User: The target is a Sel1 repeat family protein from Pseudomonadota, possibly a single domain of it. What kind of site does it offer an antibody Fv?

Target: MLTSVENQLPLPTAESTGDELFKMGLLYSTGQGGAPLDYVSAHMMFNLAAMRGSVEAKVYRKELSQEMASDEVAEAQRQAREWLAHG

Starting Fv: VH: QVQLQQSGPGLVKPSQTLSLTCAISGDSVSNALNEWNWIRQSPSRGLEWLGRIYYRKSWRNDYALSVKSRITINPDTSKNQFSLQLNSVTPEDTAVYYCARDKWDFLILSTIWGQGTLVTVSS VL: DIQMTQSPSSLSASVGDRVTITCRASQTVGLLLAWYQQKPGKAPKLLIYAANNLQSGVPSRFSGSGSGTDFTLTISSLQPEDFATYYCQQQSGPYTFGQGTKVEIK

The predicted pose of the binder on its target:
Amino acid sequence: MLTSVENQLPLPTAESTGDELFKMGLLYSTGQGGAPLDYVSAHMMFNLAAMRGSVEAKVYRKELSQEMASDEVAEAQRQAREWLAHG
Amino acid sequence: QVQLQQSGPGLVKPSQTLSLTCAISGDSVSNALNEWNWIRQSPSRGLEWLGRIYYRKSWRNDYALSVKSRITINPDTSKNQFSLQLNSVTPEDTAVYYCARDKWDFLILSTIWGQGTLVTVSS
Amino acid sequence: DIQMTQSPSSLSASVGDRVTITCRASQTVGLLLAWYQQKPGKAPKLLIYAANNLQSGVPSRFSGSGSGTDFTLTISSLQPEDFATYYCQQQSGPYTFGQGTKVEIK
């Protein structure tokens, strides 16, 4: 499960909207807003955002995947599935 | 396009090992997005997932609790295949056996199933 | 292992009927619930994944709902090609299937 080191970034919840998840993904993809730069976490957030209706997340996910190793993309998808199972 | 071709004997005697192979074309057994499953189906038990293998920096296995003591699933990267071995079979293991690829591309699941192999366990 | 219980085990319905099949998990599976359709002599076909996401090419009369332990597959207006057996499958732990629901013509 992804965690914020400084508790400045809300963690995704069962009620998180696609737009909220997309914004979390942007922060991890740029290392802004107190989030570490972390493409696996960003990709995870974009996956969840896209499932919850974010059209922008689909575009950003595709672009980010082109900068990631295939193992990193698989790990991001595994983390997203684990969040869906428990989160 | 991806295809799964199953092979192996359709008749196995009790106490012996059931052995099946699933040949993959159009994809790689070591592709990290893929999970390679064996599932069986019988009238008495319905659909039963038996286990899977997948590659994440190393080979990983998950087995159903009901068969965990008797099952082995192995990859063969040189032949682009994966196999099922089920030891010490009884007539309760008679079923149609399927191999299947689950691919998680983003959170979109796609599945491809082999045609199935009827395996009868009898004297 | 997580036990999956489907209801009903079988049902008879007419073309045009609304059909509802339920699936209960013995512990939470979150949203990781899939629905499959199987016709005689064929492998199961994925209809719905992650509780309510329709697989490409599946008609919109199929829908899924639920989370946690209670899930529903609905066919809004049953068609002749929908007479089949339906299975739920949880993907949260080691995969398990429900026992199936056979949908027959009345």
């Amino acid at each position: 499960m992804l965690t914020s080191v400084e508790n400045q970034l809300p963690l995704p919840t069962a009620e998180s909207t696609g737009d909220e998840l997309f914004k979390m993904g942007l922060l991890y993809s740029t290392g802004q807003g107190g989030a570490p730069l972390d493409y696996v976490s960003a990709h995870m957030m974009f996956n969840l955002a896209a499932m919850r209706g974010s059209v922008e997340a689909k575009v950003y996910r595709k672009e980010l995947s082109q900068e990631m190793a295939s193992d990193e993309v698989a790990e991001a998808q595994r983390q997203a599935r684990e969040w869906l199972a428990h989160g | 396009q991806v295809q799964l071709q199953q092979s192996g004997p359709g008749l196995v005697k009790p106490s012996q090992t059931l052995s099946l192979t699933c040949a993959i074309s159009g994809d790689s057994v070591s592709n990290a997005l893929n999970e390679w499953n064996w599932i069986r189906q019988s009238p008495s038990r319905g659909l039963e997932w038996l286990g899977r293998i997948y590659y994440r920096k190393s080979w990983r296995n998950d087995y159903a609790l009901s068969v965990k003591s008797r099952i082995t699933i192995n990859p063969d990267t040189s032949k682009n295949q994966f196999s099922l071995q089920l030891n010490s079979v009884t007539p309760e293991d008679t079923a149609v056996y399927y191999c299947a690829r689950d691919k998680w591309d983003f959170l979109i699941l796609s599945t491809i199933w082999g045609q199935g192999t009827l395996v009868t366990v009898s004297s | 292992d997580i036990q999956m219980t489907q209801s009903p085990s079988s049902l008879s319905a007419s073309v045009g009927d609304r059909v509802t099949i339920t699936c209960r998990a013995s512990q939470t599976v979150g949203l990781l619930l899939a629905w499959y359709q199987q016709k005689p002599g064929k492998a199961p076909k994925l209809l719905i994944y992650a509780a309510n996401n329709l697989q490409s090419g599946v008609p919109s009369r199929f829908s899924g709902s639920g989370s946690g332990t209670d899930f529903t597959l609905t066919i809004s207006s049953l068609q002749p090609e929908d007479f089949a057996t339906y299975y739920c499958q949880q993907q949260s732990g080691p995969y398990t299937f429900g026992q199936g629901t056979k949908v027959e013509i009345k």

Reply: The site lies on helices and mixes hydrophobic and charged side chains. All structures and binding outcomes here are computed, not measured. Numbering runs sequentially along each chain, without an antibody scheme. Binder residues carry HC or LC for heavy or light chain, and unprefixed residues are the target's.

User: The starting Fv has no reliable pose, so LC S92 in CDR-L3 has no known partner. Is predicted binding tighter or looser after LC S92T?

Reply: Neither, really. The threonine rests against A85, but its extra methyl seems to add little. The starting Fv remains the parent sequence, the best design so far and the basis for the next variant.

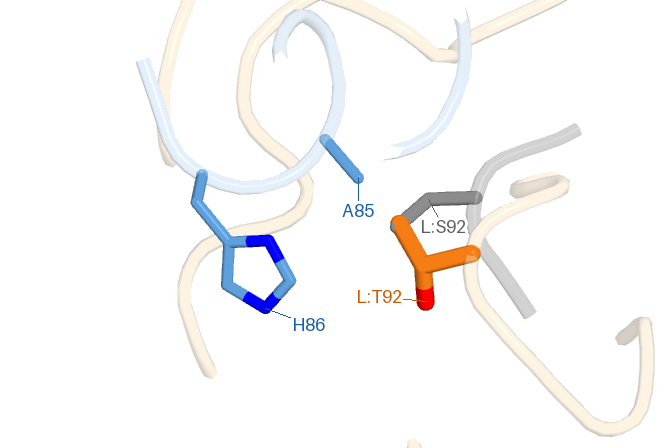
LC S92T near A85 and H86, with the old side chain gray, the new one orange and target residues blue. Dashes in these pictures mark polar contacts in a single prediction; only those that persist from model to model count as bonds in the text.

User: HC F106 in CDR-H3 has no assignable contacts either. Would HC F106L make predicted binding worse or better?

Reply: Worse. The smaller, nonaromatic leucine leaves the pose uncertain, so no contact explains the drop.

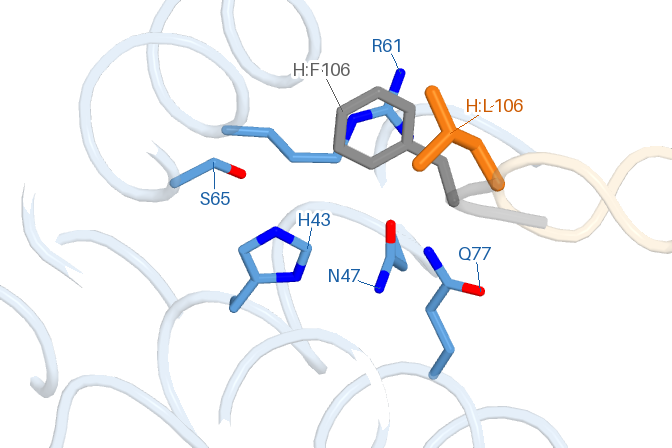
HC F106L with H43, N47, R61, S65 and Q77.

User: HC L33 in CDR-H1 is likewise unplaced. Where does HC L33R stand against the parent sequence in the predictions?

Reply: Behind it. A hydrophobic side chain becomes long and positive, but with no trustworthy pose the cause stays open.

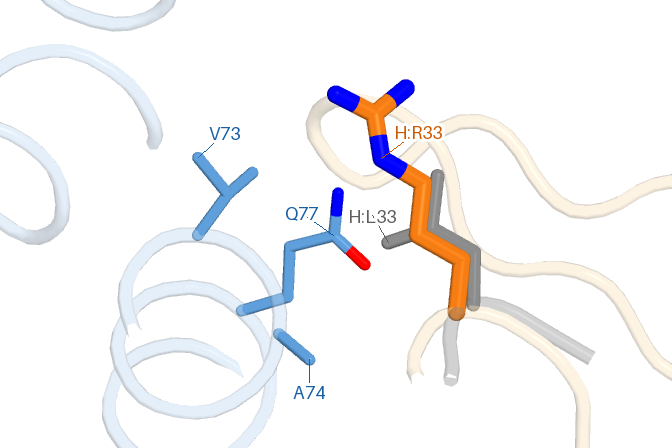
HC L33R with V73, A74 and Q77.

User: What's the verdict on LC L31Y, at a CDR-L1 leucine with no established partner?

Reply: Unfavorable, with weaker predicted binding. The Fv still finds no dependable orientation, and the contacts offer no explanation.

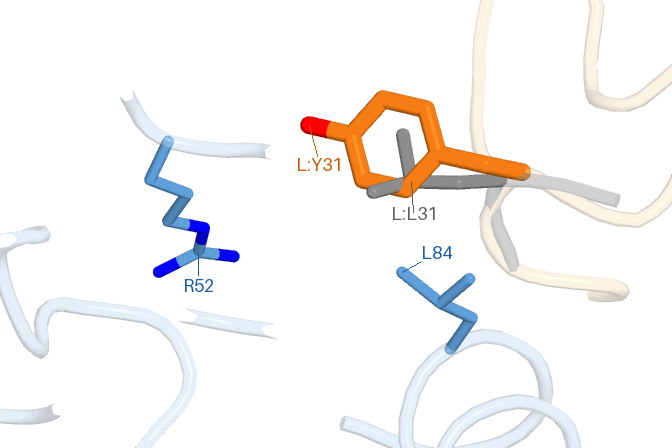
LC L31Y with R52 and L84.

User: HC L107 in CDR-H3 also lacks defined contacts. Would you expect HC L107Y to help engage the target?

Reply: Yes, it is predicted to help greatly. A credible pose appears, with the tyrosine against M51. Aromatic rings pair well with methionine's polarizable sulfur, and this contact may help settle the loop. The variant becomes the parent sequence.

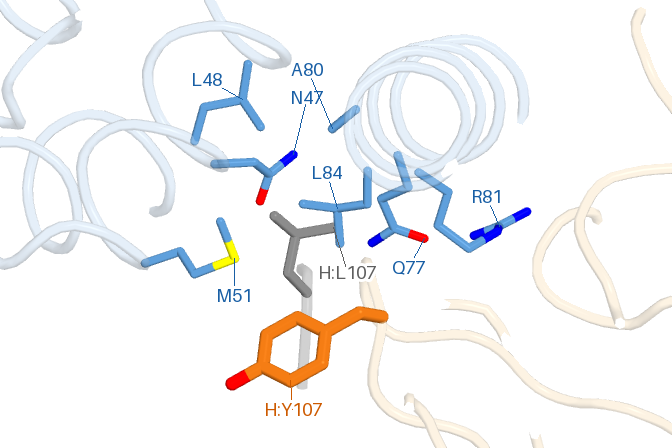
HC L107Y with N47, L48, M51, Q77, A80, R81 and L84.

User: HC F106 now nestles among N47, L48, M51, A80, R81 and L84, with a backbone hydrogen bond to R81. Tighter or looser after HC F106E?

Reply: Much looser, by prediction, and the pose becomes unreliable again. The pocket is largely hydrophobic, so burying a carboxylate there is probably costly even with R81 nearby. The parent sequence keeps its phenylalanine.

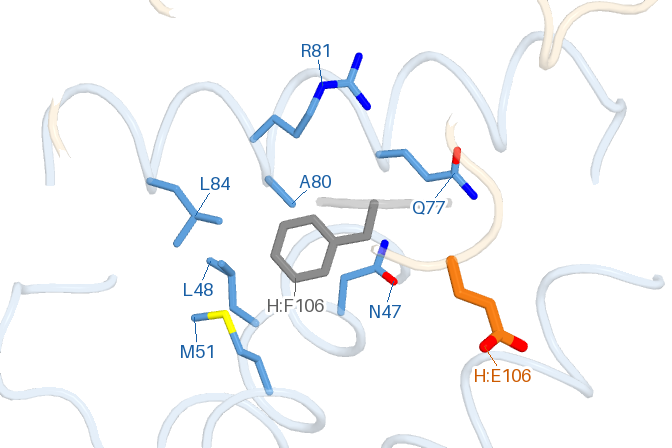
HC F106E laid onto the earlier design's pose, with N47, L48, M51, Q77, A80, R81 and L84.

User: HC Y55 in CDR-H2 only grazes D71. Would HC Y55R make modelled binding worse or better?

Reply: Better, although the arginine makes no lasting target contact. Its neighbor HC R56 leaves A74, lies against R78 and forms a salt bridge with E82, while LC L32 reaches R81. HC A32 and HC K57 lose their contacts with D71. The benefit seems indirect, perhaps from a shift in the loop. The replacement joins HC L107Y in the parent sequence.

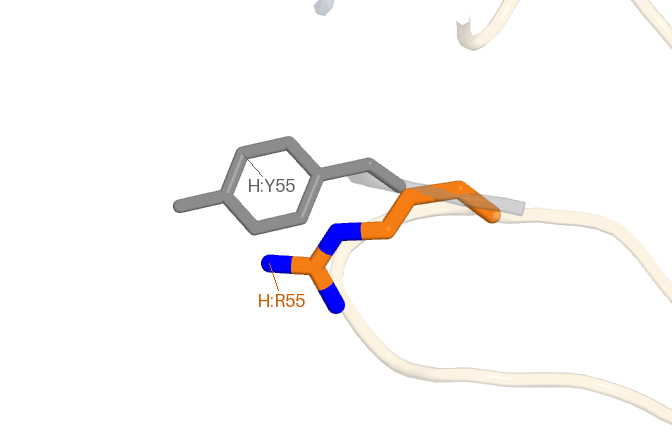
HC Y55R, with no target residue close enough to be drawn.

User: HC R56 now forms salt bridges with E75 and E82, and sits against the like-charged R78. Where does HC R56Y stand?

Reply: Ahead of the parent sequence in predicted binding. The tyrosine lies along D71, E72 and E75. HC A32 regains D71, and HC K57 recovers its backbone hydrogen bond to that residue. HC R52 is no longer close to R78, and HC Y107 loses touch with L84. Exposed salt bridges are often worth little, so ring packing and less positive charge around R78 plausibly outweigh them. This replacement is carried forward too.

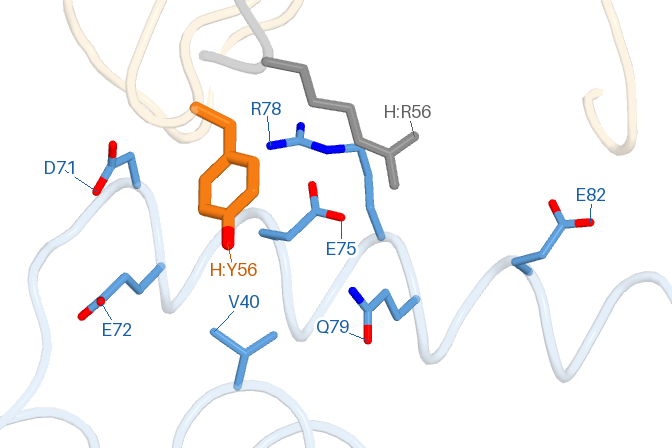
HC R56Y with V40, D71, E72, E75, R78, Q79 and E82.

User: HC F106 occupies the same pocket, now with backbone hydrogen bonds to Q77 and R81. What's the verdict on HC F106Y?

Reply: Strongly unfavorable in the predictions. The tyrosine touches H43, N47, R61 and Q77, giving up L48, M51, A80, R81 and L84, and only the hydrogen bond to Q77 survives. LC L32 also loses R81, and HC R52 nears R78. The pocket apparently cannot accommodate the added hydroxyl, so the ring moves to more polar surroundings.

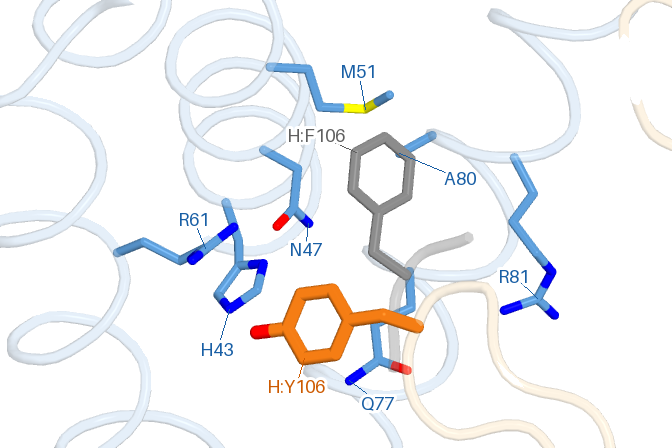
HC F106Y with H43, N47, M51, R61, Q77, A80 and R81.

User: HC Y54 in CDR-H2 leans on R78. Would you expect HC Y54D to help?

Reply: No, it is predicted to hinder binding badly, even though the aspartate forms a salt bridge with R78. HC Y56 leaves D71 and E72 for R78 and a hydrogen bond to E75, HC K57 loses its bond to D71, and HC R60 comes near the like-charged R78. A ring against the arginine seems to hold this loop in place better than an opposite charge does.

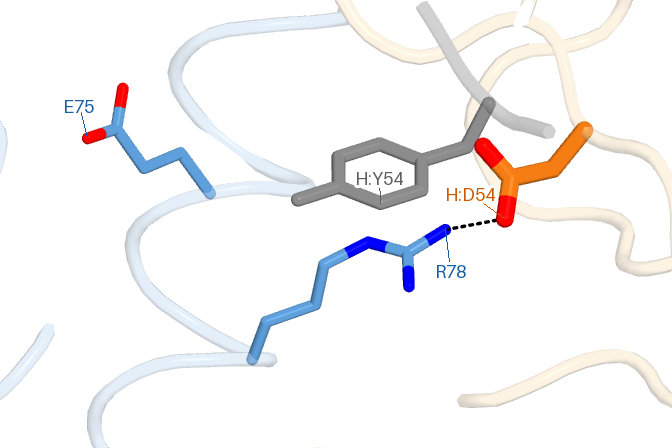
HC Y54D with E75 and R78.

User: HC A32 in CDR-H1 touches D71. Tighter or looser after HC A32I?

Reply: Much looser in the model. Isoleucine reaches S70 as well as D71, but a branched hydrophobic group probably crowds this polar spot. The alanine stays.

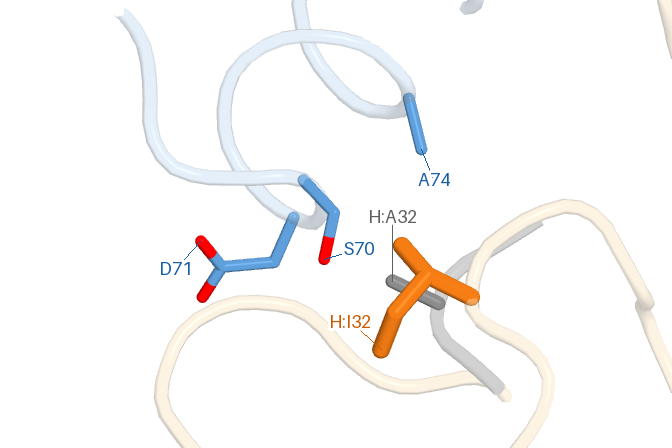
HC A32I with S70, D71 and A74.

User: Back to HC F106, in its pocket around L48, M51 and L84. Would HC F106I be worse or better?

Reply: Predicted binding is worse. Isoleucine touches N47, M51 and Q77 and keeps the backbone hydrogen bond to R81, but loses the bond to Q77 and the packing against L48, A80, R81 and L84. HC R52 also approaches the positive R81. Hydrophobicity alone seems insufficient without the reach of the flat ring.

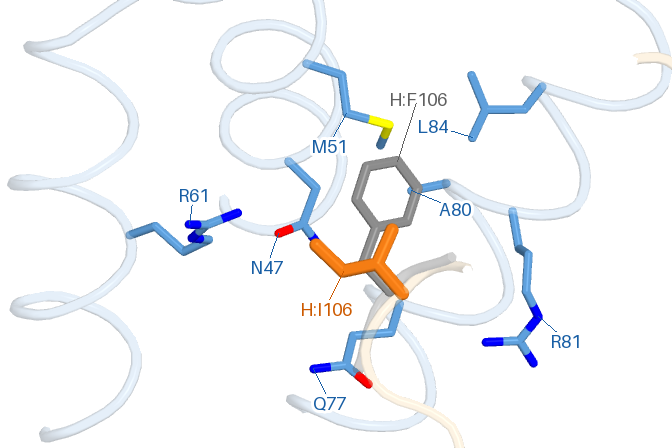
HC F106I with N47, M51, R61, Q77, A80, R81 and L84.

User: Where does HC A32M stand, again replacing the alanine beside D71?

Reply: Far behind the parent sequence, according to the predictions. Methionine still touches D71, but HC Y56 loses E72 and HC K57 loses its hydrogen bond to D71. Even a flexible side chain appears to push the neighboring loop out of place.

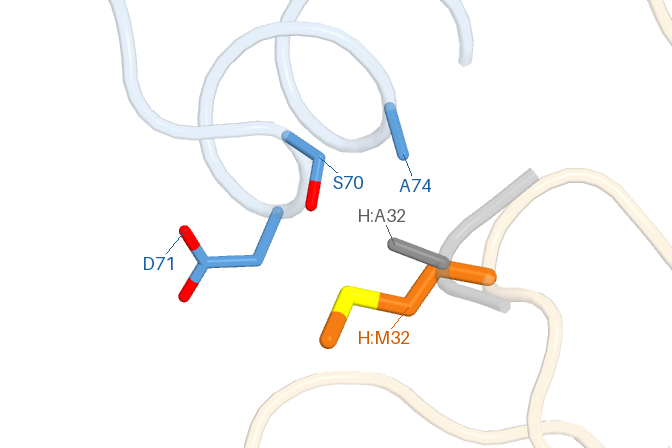
HC A32M with S70, D71 and A74.

User: What's the verdict on HC A32K, at that same contact with D71?

Reply: Unfavorable, with much weaker predicted binding. Lysine lies against S70 and D71 without forming a salt bridge. Since branched, flexible and charged replacements all fare badly, size is the likely problem.

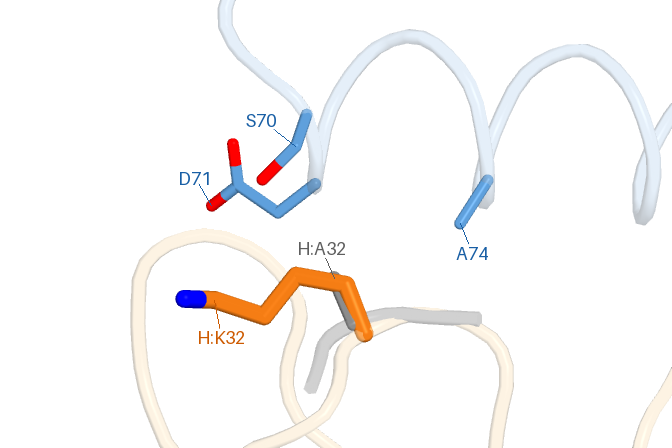
HC A32K with S70, D71 and A74.

User: Would you expect HC Y54W to help, where the tyrosine meets R78?

Reply: No, predicted engagement is about the same. Tryptophan keeps the R78 contact, consistent with either aromatic face suiting the arginine. The parent sequence retains tyrosine.

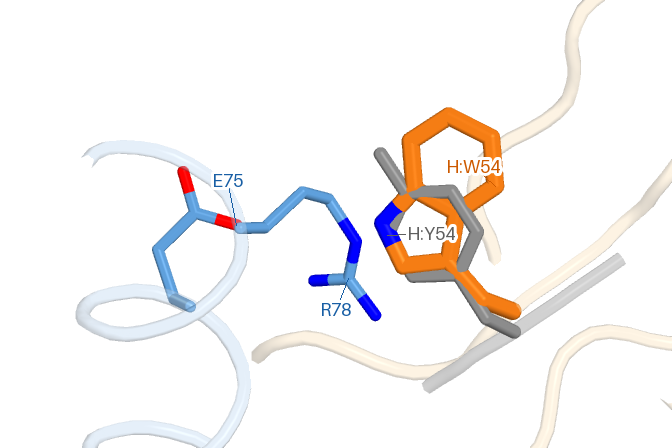
HC Y54W with E75 and R78.

User: LC T28 in CDR-L1 just brushes A85. Tighter or looser after LC T28S?

Reply: Neither, by prediction. Serine brushes A85 just as lightly, and LC L32 loses its R81 contact at no evident cost. The methyl at this peripheral position seems unimportant, and the replacement is not kept.

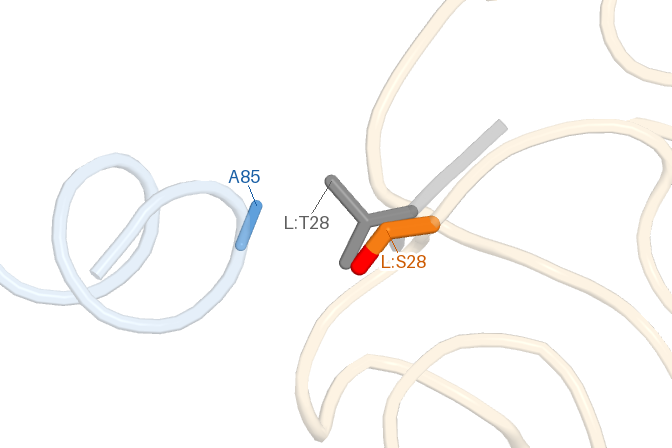
LC T28S with A85.

User: HC Y107 rests on M51. Would HC Y107R be worse or better?

Reply: Worse in modelled binding. Arginine touches M51 and L84, but HC F106 loses L48, HC L33 loses A74, and HC R52 moves near R78. Like the original leucine, it lacks the ring that seems to keep CDR-H3 well seated.

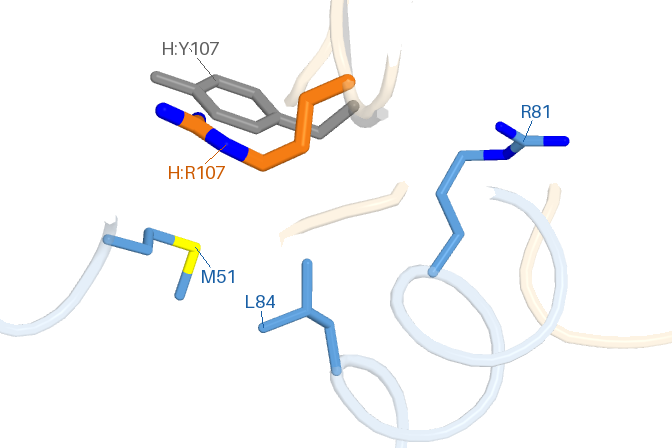
HC Y107R with M51, R81 and L84.

User: Which design comes out best overall?

Reply: The one carrying HC Y55R+R56Y+L107Y. It is predicted to bind far better than the starting Fv, with a confidently modelled interface.

Final Fv: VH: QVQLQQSGPGLVKPSQTLSLTCAISGDSVSNALNEWNWIRQSPSRGLEWLGRIYRYKSWRNDYALSVKSRITINPDTSKNQFSLQLNSVTPEDTAVYYCARDKWDFYILSTIWGQGTLVTVSS VL: DIQMTQSPSSLSASVGDRVTITCRASQTVGLLLAWYQQKPGKAPKLLIYAANNLQSGVPSRFSGSGSGTDFTLTISSLQPEDFATYYCQQQSGPYTFGQGTKVEIK

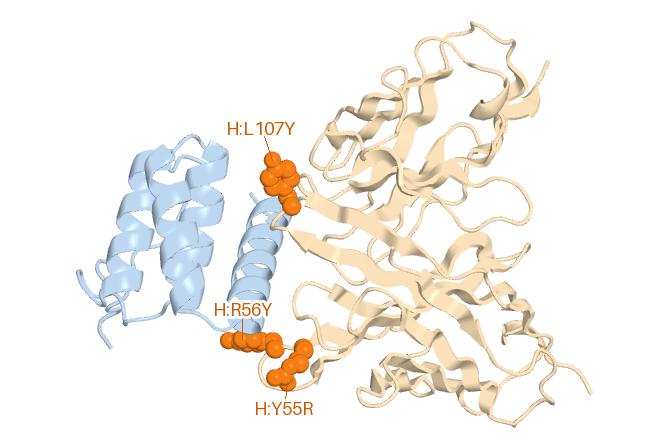
The whole final complex, with the target pale blue, the binder pale orange and the side chains that differ from the start as orange spheres.

User: So what does this target want from a binder?

Reply: The predictions favor phenylalanine at HC 106, filling the pocket of N47, L48, M51, A80, R81 and L84, beside a tyrosine at HC 107 on M51. In CDR-H2 they favor an aromatic ring at HC 54 against R78 and tyrosine at HC 56 along D71, E72 and E75, with HC K57 making its backbone hydrogen bond to D71. Arginine is preferred to tyrosine at HC 55, apparently indirectly, and HC 32 is best left as a small alanine.

Around these, HC E35 forms salt bridges with R78 and R81, HC L33 touches A74, HC W104 lies on R81, LC L32 meets R81 and A85, and LC G30 makes a backbone hydrogen bond with A85. No variant tests those contacts in the settled pose.

The predictions argue against bulk at HC 32, against charge, a hydroxyl or an aliphatic side chain at HC 106, and against trading the rings at HC 54, 56 or 107 for charged residues, even where a salt bridge can form.